# Designing an antibody against a DUF3127 protein

The target is a DUF3127 domain-containing protein from Bacteroidota, or possibly one domain of it. The binder is an antibody Fv, made of a heavy and a light variable domain.

Target sequence: MQMEARISQIMDEQVISDRFRKREFVVQTKEQYPQTLCFEFTQDKTGVLDSYTGGQEVVIEFNVRGREWTPPQGGATRYYTTLQAWKMSPLAQSASSAPPTDLPPAGQPFAPSGADNSVLDDDLPF

Starting design: VH: QVQLQESGPGLVKPSETLSLTCSVSGGSGTNVSYTWIRQPPGKGLEWVGYIFNGRKIDYNPSLKSRITISVAPSKNHFSLELTSMTAADTAVYYCARLDLGPKYLSDYWGQGTLVTVSS VL: DIVMTQSPVSLPVTPGEPASISCNSSQSLQYSPGVNFLDWYLQKPGQSPKLMIYLGSTRAFGVPDRFSGSGSGTDFTLKISRVEAEDVGVYYCMQTYQGPKTFGPGTRVDIK

A model of the two together, with the target as the first chain:
Amino acid sequence: MQMEARISQIMDEQVISDRFRKREFVVQTKEQYPQTLCFEFTQDKTGVLDSYTGGQEVVIEFNVRGREWTPPQGGATRYYTTLQAWKMSPLAQSASSAPPTDLPPAGQPFAPSGADNSVLDDDLPF
Amino acid sequence: QVQLQESGPGLVKPSETLSLTCSVSGGSGTNVSYTWIRQPPGKGLEWVGYIFNGRKIDYNPSLKSRITISVAPSKNHFSLELTSMTAADTAVYYCARLDLGPKYLSDYWGQGTLVTVSS
Amino acid sequence: DIVMTQSPVSLPVTPGEPASISCNSSQSLQYSPGVNFLDWYLQKPGQSPKLMIYLGSTRAFGVPDRFSGSGSGTDFTLKISRVEAEDVGVYYCMQTYQGPKTFGPGTRVDIK
Repeated sequence: MQMEARISQIMDEQVISDRFRKREFVVQTKEQYPQTLCFEFTQDKTGVLDSYTGGQEVVIEFNVRGREWTPPQGGATRYYTTLQAWKMSPLAQSASSAPPTDLPPAGQPFAPSGADNSVLDDDLPF
Repeated sequence: QVQLQESGPGLVKPSETLSLTCSVSGGSGTNVSYTWIRQPPGKGLEWVGYIFNGRKIDYNPSLKSRITISVAPSKNHFSLELTSMTAADTAVYYCARLDLGPKYLSDYWGQGTLVTVSS
Repeated sequence: DIVMTQSPVSLPVTPGEPASISCNSSQSLQYSPGVNFLDWYLQKPGQSPKLMIYLGSTRAFGVPDRFSGSGSGTDFTLKISRVEAEDVGVYYCMQTYQGPKTFGPGTRVDIK
């Protein structure tokens, strides 16, 4: 899948275990009602973000990944969605454009993180 | 090229302390774990414990009160101390290193050293 | 502790034919979508173990593409598409999801 967006935040690399690392970044979509989305690069792709900064407009190529998790003691099954980027490129030279002044303000829906809560002990999973 | 070699006594008396050293030669890495794994003769592998990035330490709970794992400040060796040895601790002890590099994961192993607990 | 099981215990193989080894865990090893903290190791006779597959399905450096890992959650499979004589040894799965890290009991692969 592919999307145009503006980077709002690039987070520090997370070394999850001695086998796995990831790096998250937050973007705003370029719609009338912008959405705040969290994408991640994993493993050898975490370095892609080294050449970007907040405020840059980009094209993101990504996969939508999902899983379900049911607590071991029973209870409701939870569903997690992840936006896994595998490539990113600049969206032409950015020119600052003013937000449209006559449009309604976009609502920012609060959504849970797509990353799961699988860290269940004092040690990182690995 | 990274190379690991275990050294230490091959015979330990009951109730004494085992002290093993793993010498490390070759390059350094950015996200490195050092692990001790053991294998009783004719049996499977057992994880003993590890140290990750020089500061995150975890031990097998069945051995936790008896284990100390440490890495030399120079990063050219790491060690295992296991107190109060019994016959159940007779095994081949392996040291291993895992490098989480920018492109791929690399594993390095010592050849293993047999430690026998005998009176 | 996460209990790991493997089947079969012993797998006699004919060179050139496929082989498959199963590994099961007592609880899910899935960290996130597509990321399972499950390794496969091969210990050839008289040698130290060597990493073959990590994160459930990623081949380690230098591992031939005839080896593949699959599965998710609690059920994992190592497949060898065309067995070679050099593939003989004991295959161990290992969970790295939580401490203590635990190995499966091993599957011995031998030539018939």

The site centres on two strands and the loop joining them, from Val15 to Lys22, with Asp18 and Arg19 in the loop. Beside them lie strands carrying Arg65, Arg67 and Thr82.

All structures and outcomes here are computational predictions, with no assay behind them. Numbering runs sequentially along each chain. Binder residues are marked heavy or light, and unmarked residues belong to the target.

## The CDR-H3 and CDR-L1 loops

Problem: Is the variant with heavy Pro102Gly and light Gly34Asp predicted to hold the target as well as the starting design?

Solution: Yes, and better, so both mutations are carried forward. In CDR-L1, light Asp34 packs against Arg65 and forms a salt bridge where glycine hardly reached. In CDR-H3, heavy Gly102 gives up a backbone hydrogen bond to Arg21, while heavy Lys103 gains contact with Asp44. The new charge pair is a plausible cause, though neither mutation is tested alone.

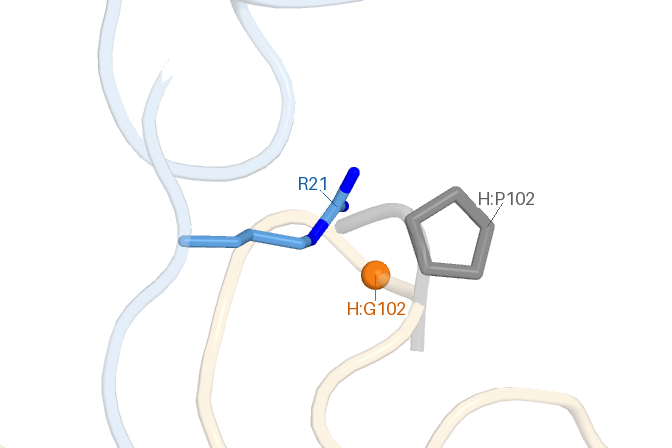
Heavy Pro102Gly beside Arg21, with the old side chain in gray, the new in orange and target residues in blue. Throughout, dashed lines are the polar contacts of just the one model drawn; the discussion ignores those that don't recur across predictions.

Problem: Would heavy Leu98Phe with light Pro33Phe bind better or worse than the best design so far?

Solution: Neither; predicted binding is about the same, and the mutations are not kept. Heavy Phe98 lies against Arg19 as leucine did. Light Phe33 keeps proline's contacts with Arg65 and Gly66 but loses Arg67 and Thr82, so the larger ring brings no extra partners.

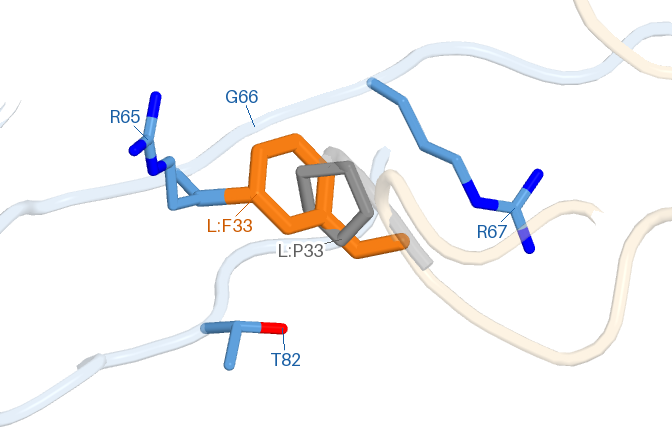
Light Pro33Phe with Arg65, Gly66, Arg67 and Thr82.

Problem: Say we introduce heavy Gly101Asp and light Thr96Asn. Gain, loss or no real change?

Solution: A predicted loss. Heavy Asp101 keeps the backbone hydrogen bond to Arg21, and light Asn96 in CDR-L3 still meets Arg19. However, the binder shifts, and contacts with Val15, Arg19 and Thr82 fall away elsewhere. The loop may need glycine's flexibility, and the added acid finds no salt bridge.

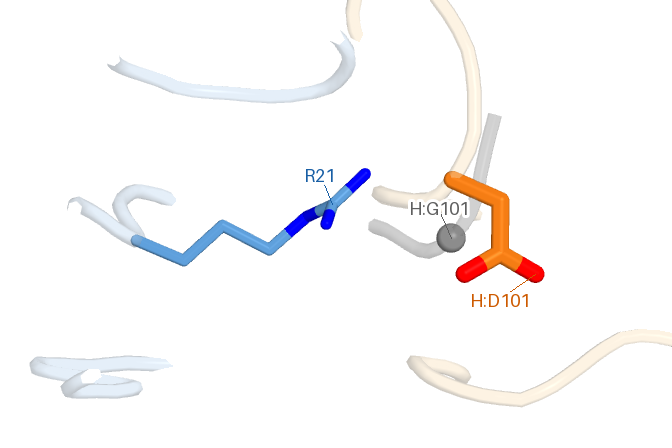
Heavy Gly101Asp beside Arg21.

## Around Ile16 and Phe20

Problem: Do heavy Leu105Asn and light Tyr31Asn damage binding?

Solution: They do; predicted binding suffers badly. Light Tyr31 in CDR-L1 rests against Ile16, Phe20 and Leu120 and hydrogen-bonds to Lys22. Asparagine replaces all this with a backbone hydrogen bond to Arg67. Heavy Asn105 trades packing on Arg19 for a hydrogen bond to its backbone. The polar bonds apparently cannot repay the lost nonpolar contact.

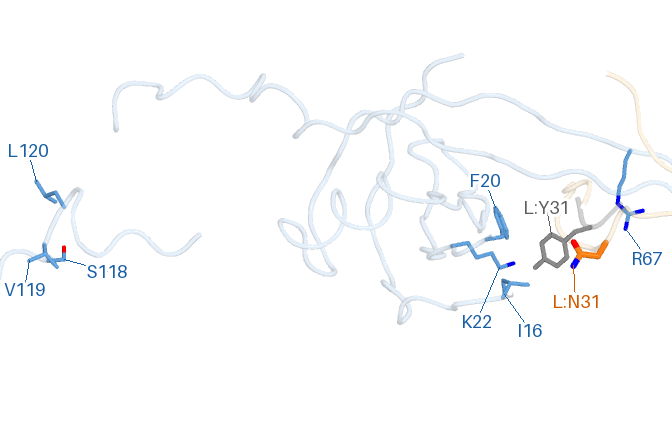
Light Tyr31Asn with Ile16, Phe20, Lys22, Arg67 and Leu120.

Problem: Plainly, do heavy Lys56Trp and light Tyr31Gln help or harm?

Solution: They harm predicted binding greatly. Light Gln31, though longer than asparagine, likewise leaves the hydrophobic patch and Lys22 for a backbone bond to Arg67. In CDR-H2, heavy Trp56 loses lysine's packing and hydrogen bond to the terminal Phe126 and only grazes Asp121. Either change could contribute.

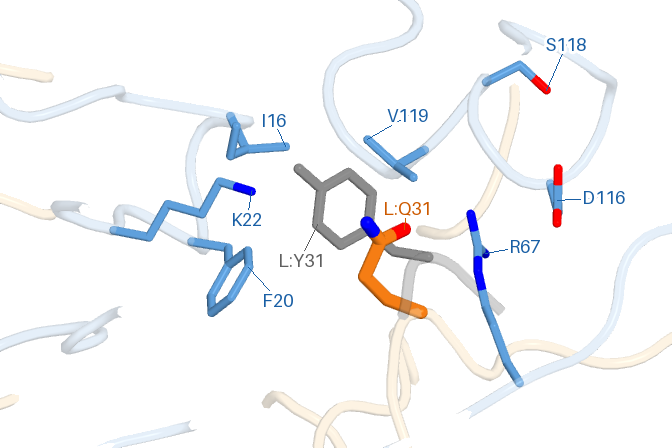
Light Tyr31Gln with Ile16, Phe20, Lys22 and Arg67.

Problem: Would you expect heavy Tyr50Arg, light Pro33Thr and light Tyr54Gln to loosen the hold?

Solution: Yes, the modelled hold loosens sharply. Heavy Arg50 in CDR-H2 forms salt bridges with Asp18 and Asp121, but gives up tyrosine's packing on Asp18 and Phe126 and its hydrogen bonds to the tail's backbone. Light Thr33 loses Arg67 and Thr82. Light Gln54, in the framework, stays peripheral, while light Tyr41 loses its hydrogen bond to Arg19. New charge pairs do not guarantee a better interface.

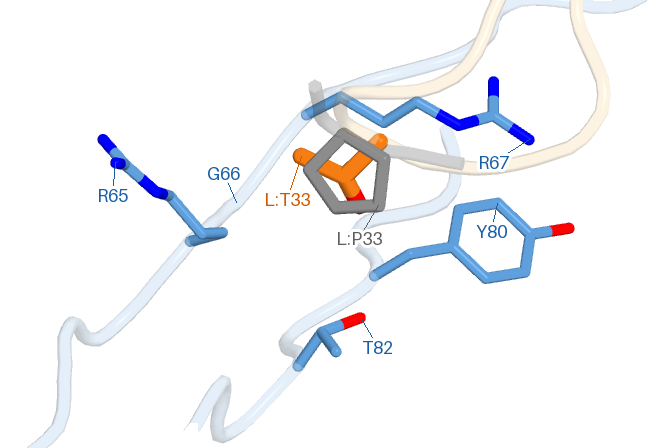
Light Pro33Thr with Arg65, Gly66, Arg67, Tyr80 and Thr82.

Problem: With heavy Asn31Phe, light Tyr31Leu and light Phe37Trp, does the binder hold on as well as before?

Solution: No, it is predicted to hold far less well. Heavy Phe31 in CDR-H1 adds Arg21 to its Val15 contact, and light Trp37 keeps Ile16, Ser17 and Phe20. Light Leu31 retains Phe20 and makes a backbone bond to Arg67, but loses Ile16, Leu120 and Lys22. This suggests that hydrophobicity alone cannot replace tyrosine's reach and hydroxyl.

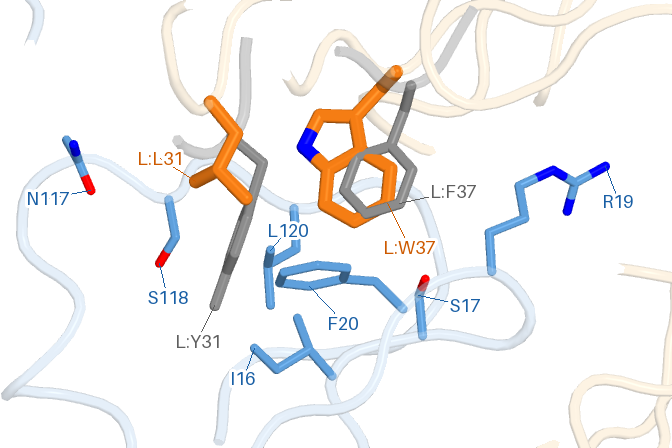
Light Tyr31Leu and light Phe37Trp with Ile16, Ser17, Arg19, Phe20 and Leu120.

## The Asp18–Arg19 loop and its flanks

Problem: Would heavy Lys103Arg, light Val35Phe and light Asp39Ser bind better or worse than the best design so far?

Solution: Far worse in the prediction, which yields no reliable binding arrangement. Beforehand, heavy Lys103 touches Asp44, light Val35 packs against Phe20, and light Asp39 pairs with Arg19. Removing that charge partner or crowding Phe20 could be responsible, but the new contacts cannot be read.

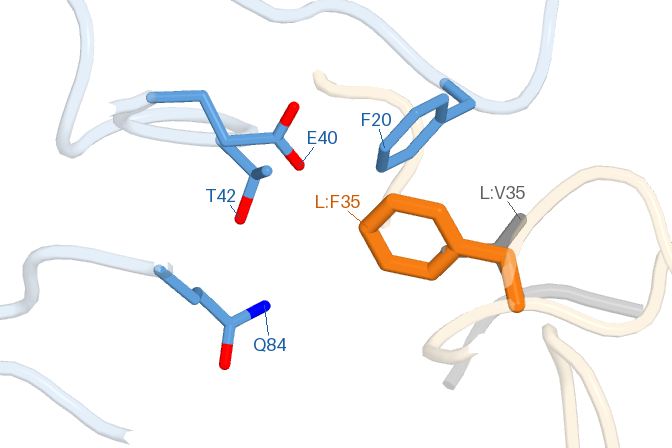
Light Val35Phe, laid onto the earlier pose, with Phe20, Glu40, Thr42 and Gln84.

Problem: Say we introduce heavy Phe52Leu, heavy Leu98Ile and light Phe37Arg. Gain, loss or no real change?

Solution: A large predicted loss, with the binder's placement left uncertain. Heavy Phe52 in CDR-H2 had covered Val15, Ser17, Asp18 and Phe126, and heavy Leu98 had met Arg19. Light Phe37 had packed against Ile16, Ser17 and Phe20. An arginine there would put positive charge on a largely hydrophobic patch near Arg19, probably a poor match.

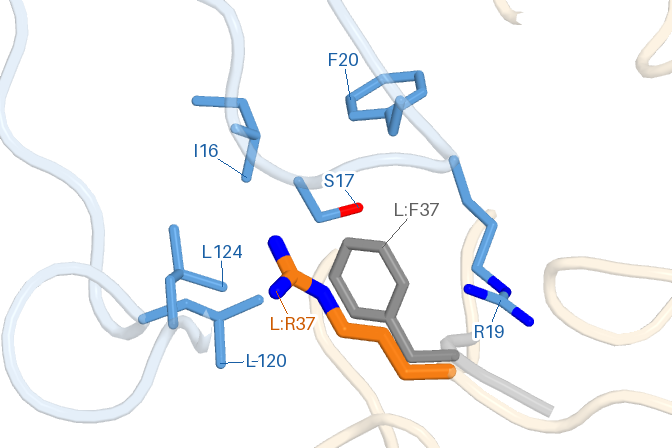
Light Phe37Arg, laid onto the earlier pose, with Ile16, Ser17, Arg19 and Phe20.

Problem: Do heavy Leu98Ile and heavy Leu105Val damage binding?

Solution: They do; predicted binding suffers. Both CDR-H3 residues still pack against Arg19, and the only contact lost is between light Pro33 and Thr82. The contacts explain little here, although branching close to the backbone may fit this loop less well.

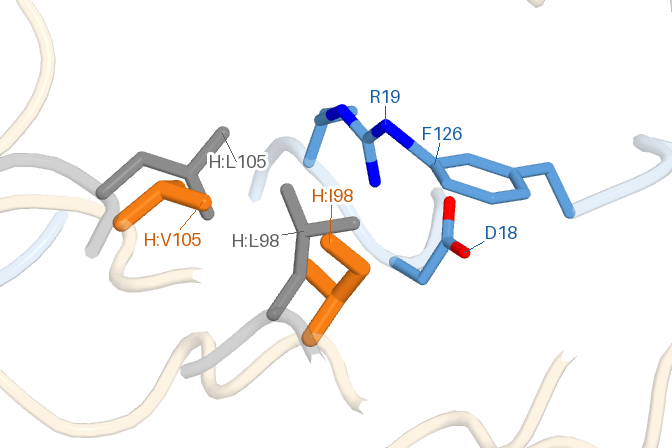
Heavy Leu98Ile and heavy Leu105Val with Asp18, Arg19 and Phe126.

Problem: Do heavy Phe52Asn, heavy Leu100Gly and heavy Gly102Trp help or harm?

Solution: They do great harm in the model, and no dependable pose emerges. Heavy Leu100 had spanned Asp18 through Arg21, which glycine has no side chain to do. Heavy Asn52 removes the ring over Val15 to Asp18, and heavy Trp102 adds bulk where glycine only brushed Arg21 and Asp44. Any of these could unseat the binder.

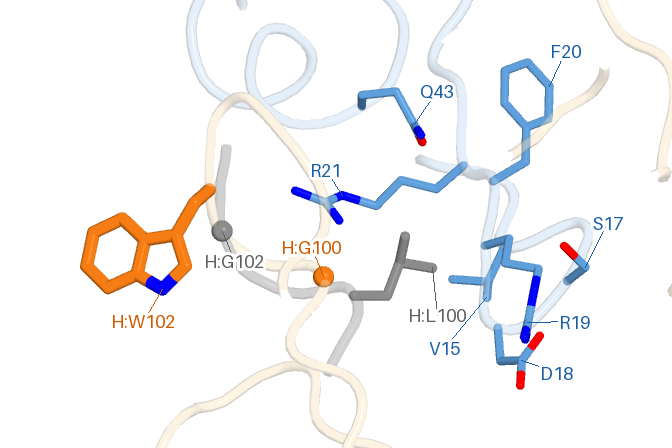
Heavy Leu100Gly and heavy Gly102Trp with Asp18, Arg19, Phe20, Arg21 and Gln43.

Problem: Would you expect heavy Ser33Asn, light Tyr31Trp and light Lys101Arg to loosen the hold?

Solution: Yes, the predicted hold is much looser. Heavy Asn33 in CDR-H1 keeps the hydrogen bond to Asp18. Light Arg101 in CDR-L3, like lysine, pairs with Asp18 while sitting near the like-charged Arg19. Light Trp31 packs against Ile16, Phe20 and Lys22, but loses Leu120 and the Lys22 hydrogen bond. Heavy Tyr50 also leaves Asp18. These modest changes only partly explain so large a drop.

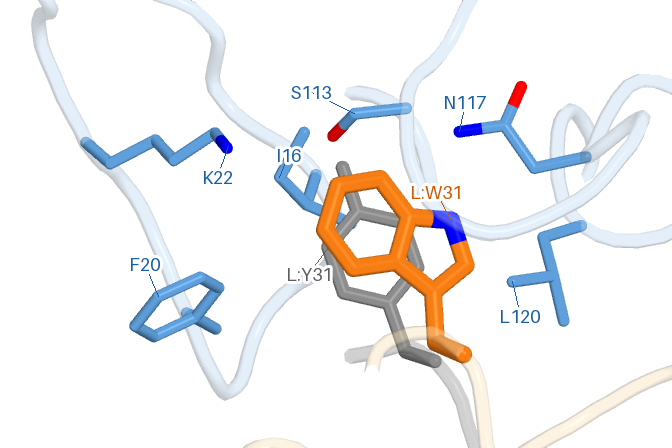
Light Tyr31Trp with Ile16, Phe20, Lys22 and Leu120, the old binder laid onto the new pose.

## The Arg65–Arg67 strand and the heavy-chain rim

Problem: Does the variant with heavy Asp58Asn, heavy Lys103Ser and light Pro33Val hold on as well as before?

Solution: No, its computed hold is weaker. Heavy Asn58 in CDR-H2 loses Pro125, while heavy Ser103 still touches Asp44 but has no positive charge to offer it. Light Val33 loses Arg67 and Thr82. Phenylalanine loses those too in a variant with no predicted penalty, so that loss alone is an incomplete explanation.

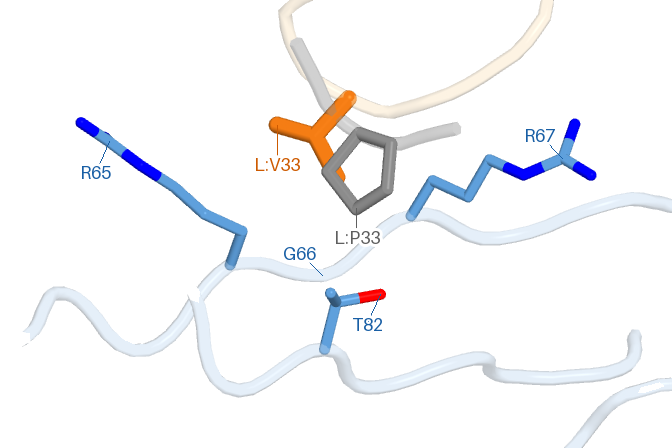
Light Pro33Val with Arg65, Gly66, Arg67 and Thr82.

Problem: Would heavy Ser33Asn, light Ser32Asp and light Pro33Tyr bind better or worse than the best design so far?

Solution: Worse, by prediction. Heavy Asn33 again keeps Asp18, and light Tyr33 reaches only Arg65 and Gly66. Light Asp32, replacing a serine that grazed Arg67, hydrogen-bonds to Thr82 but lies close to Glu40. Repulsion between the two acids may offset the new bond, and contacts with Val15 and Ile16 are lost elsewhere.

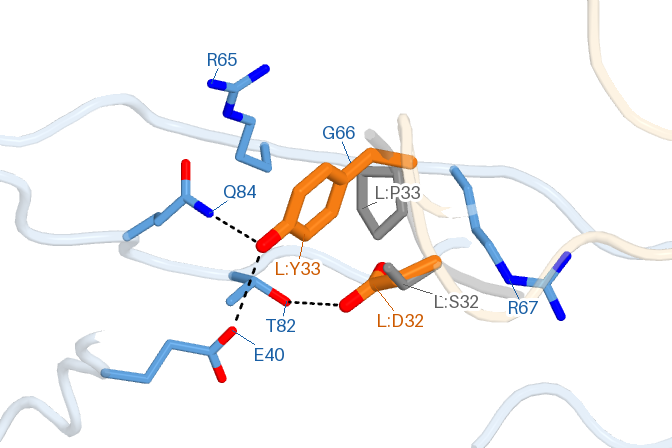
Light Pro33Tyr and light Ser32Asp with Glu40, Arg65, Gly66, Arg67 and Thr82.

Problem: Say we introduce heavy Phe52Leu and light Ser32Gly. Gain, loss or no real change?

Solution: A modelled loss. Heavy Leu52 keeps Asp18 but lets go of Val15, Ser17 and Phe126, suggesting that this surface suits a broad ring. Light Gly32 scarcely meets Arg67, just like serine, but neighbouring light Pro33 loses Arg67 and Thr82, perhaps because the loop is more flexible.

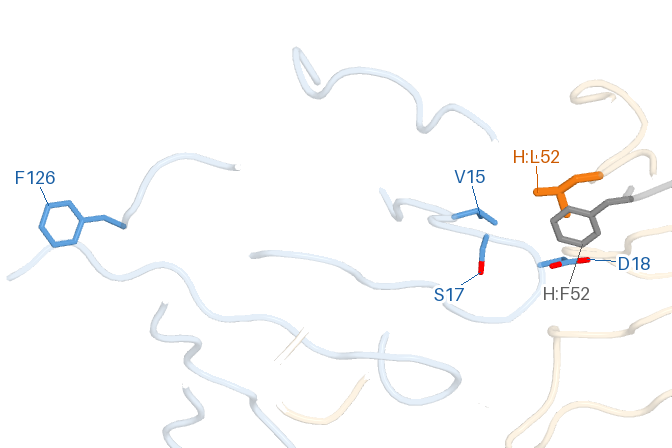
Heavy Phe52Leu with Val15, Ser17, Asp18 and Phe126.

Problem: Do heavy Asp58Asn and light Asp34Gly damage binding?

Solution: They do; predicted binding falls. Returning light position 34 to glycine removes the salt bridge and packing with Arg65. Heavy Asn58 again loses Pro125 and only skims Asp123. The result supports a role for the Arg65 charge pair, though the heavy mutation may share the cost.

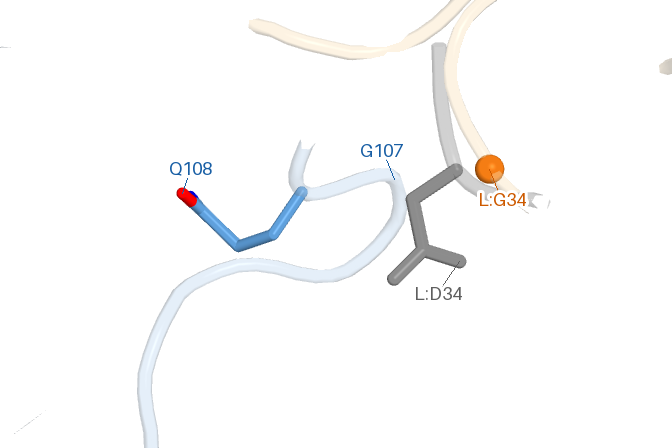
Light Asp34Gly with Gly107 and Gln108, the old binder laid onto the new pose.

Problem: Do heavy Asn31His, light Gln30Leu and light Leu55Ile help or harm?

Solution: They help predicted binding, and all three are kept. Heavy His31 exchanges Val15 for a hydrogen bond to Glu13 and packing against Arg21. Light Leu30 keeps Arg67 and adds Trp69 and Tyr80, aromatic partners suited to a nonpolar side chain. Nearby, light Ser28 gains Trp69, and light Pro33 gains Tyr80 and Thr81 while ceasing to pack on Arg67. Light Ile55 in CDR-L2 retains Arg19 and Phe20. The wider footprint probably helps, but no mutation can be credited alone.

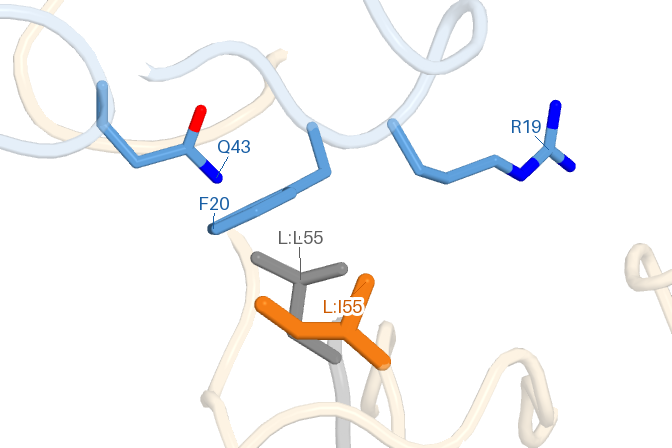
Light Leu55Ile with Arg19, Phe20 and Gln43.

## What this target wants from a binder

The best design overall carries heavy Asn31His and Pro102Gly with light Gln30Leu, Gly34Asp and Leu55Ile. It is predicted to bind far better than the start, with a confidently modelled interface.

Final design: VH: QVQLQESGPGLVKPSETLSLTCSVSGGSGTHVSYTWIRQPPGKGLEWVGYIFNGRKIDYNPSLKSRITISVAPSKNHFSLELTSMTAADTAVYYCARLDLGGKYLSDYWGQGTLVTVSS VL: DIVMTQSPVSLPVTPGEPASISCNSSQSLLYSPDVNFLDWYLQKPGQSPKLMIYIGSTRAFGVPDRFSGSGSGTDFTLKISRVEAEDVGVYYCMQTYQGPKTFGPGTRVDIK

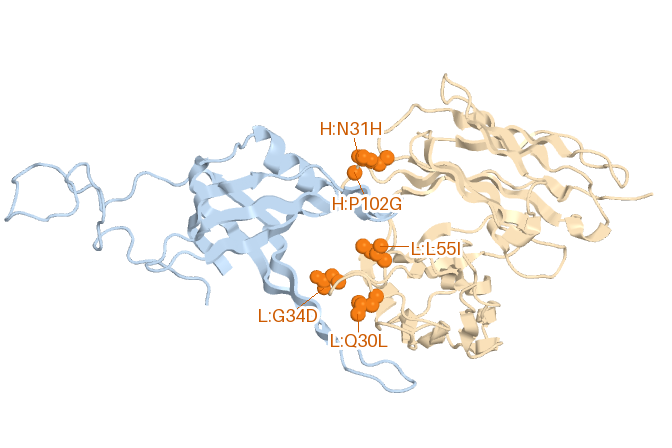
The final complex, with the target in pale blue, the binder in pale orange and the changed side chains as orange spheres.

The predictions favor enclosing the Asp18–Arg19 loop with complementary groups. Heavy Ser33 and light Lys101 meet Asp18, while light Asp39 and light Tyr41 meet Arg19. Heavy Leu100 lies along the loop and, with heavy Gly101, makes backbone bonds to Arg21.

Around this centre, they favor aromatic rings: heavy Tyr50 at Asp18, heavy Phe52 over Val15 and Ser17, and light Tyr31 and light Phe37 over Ile16 and Phe20. At the edges, they favor an acid at light 34 for Arg65, proline at light 33, a nonpolar side chain at light 30 for Trp69 and Tyr80, and a hydrogen-bonding partner at heavy 31 for Glu13.

Because mutations come in groups, the cautions are inferences. The predictions argue against replacing light Tyr31, since every variant that does so fares far worse. They also disfavor shrinking heavy Phe52 or heavy Leu100, removing the acids facing Arg19 and Arg65, and placing charge on the Ile16–Phe20 patch or an acid beside Glu40.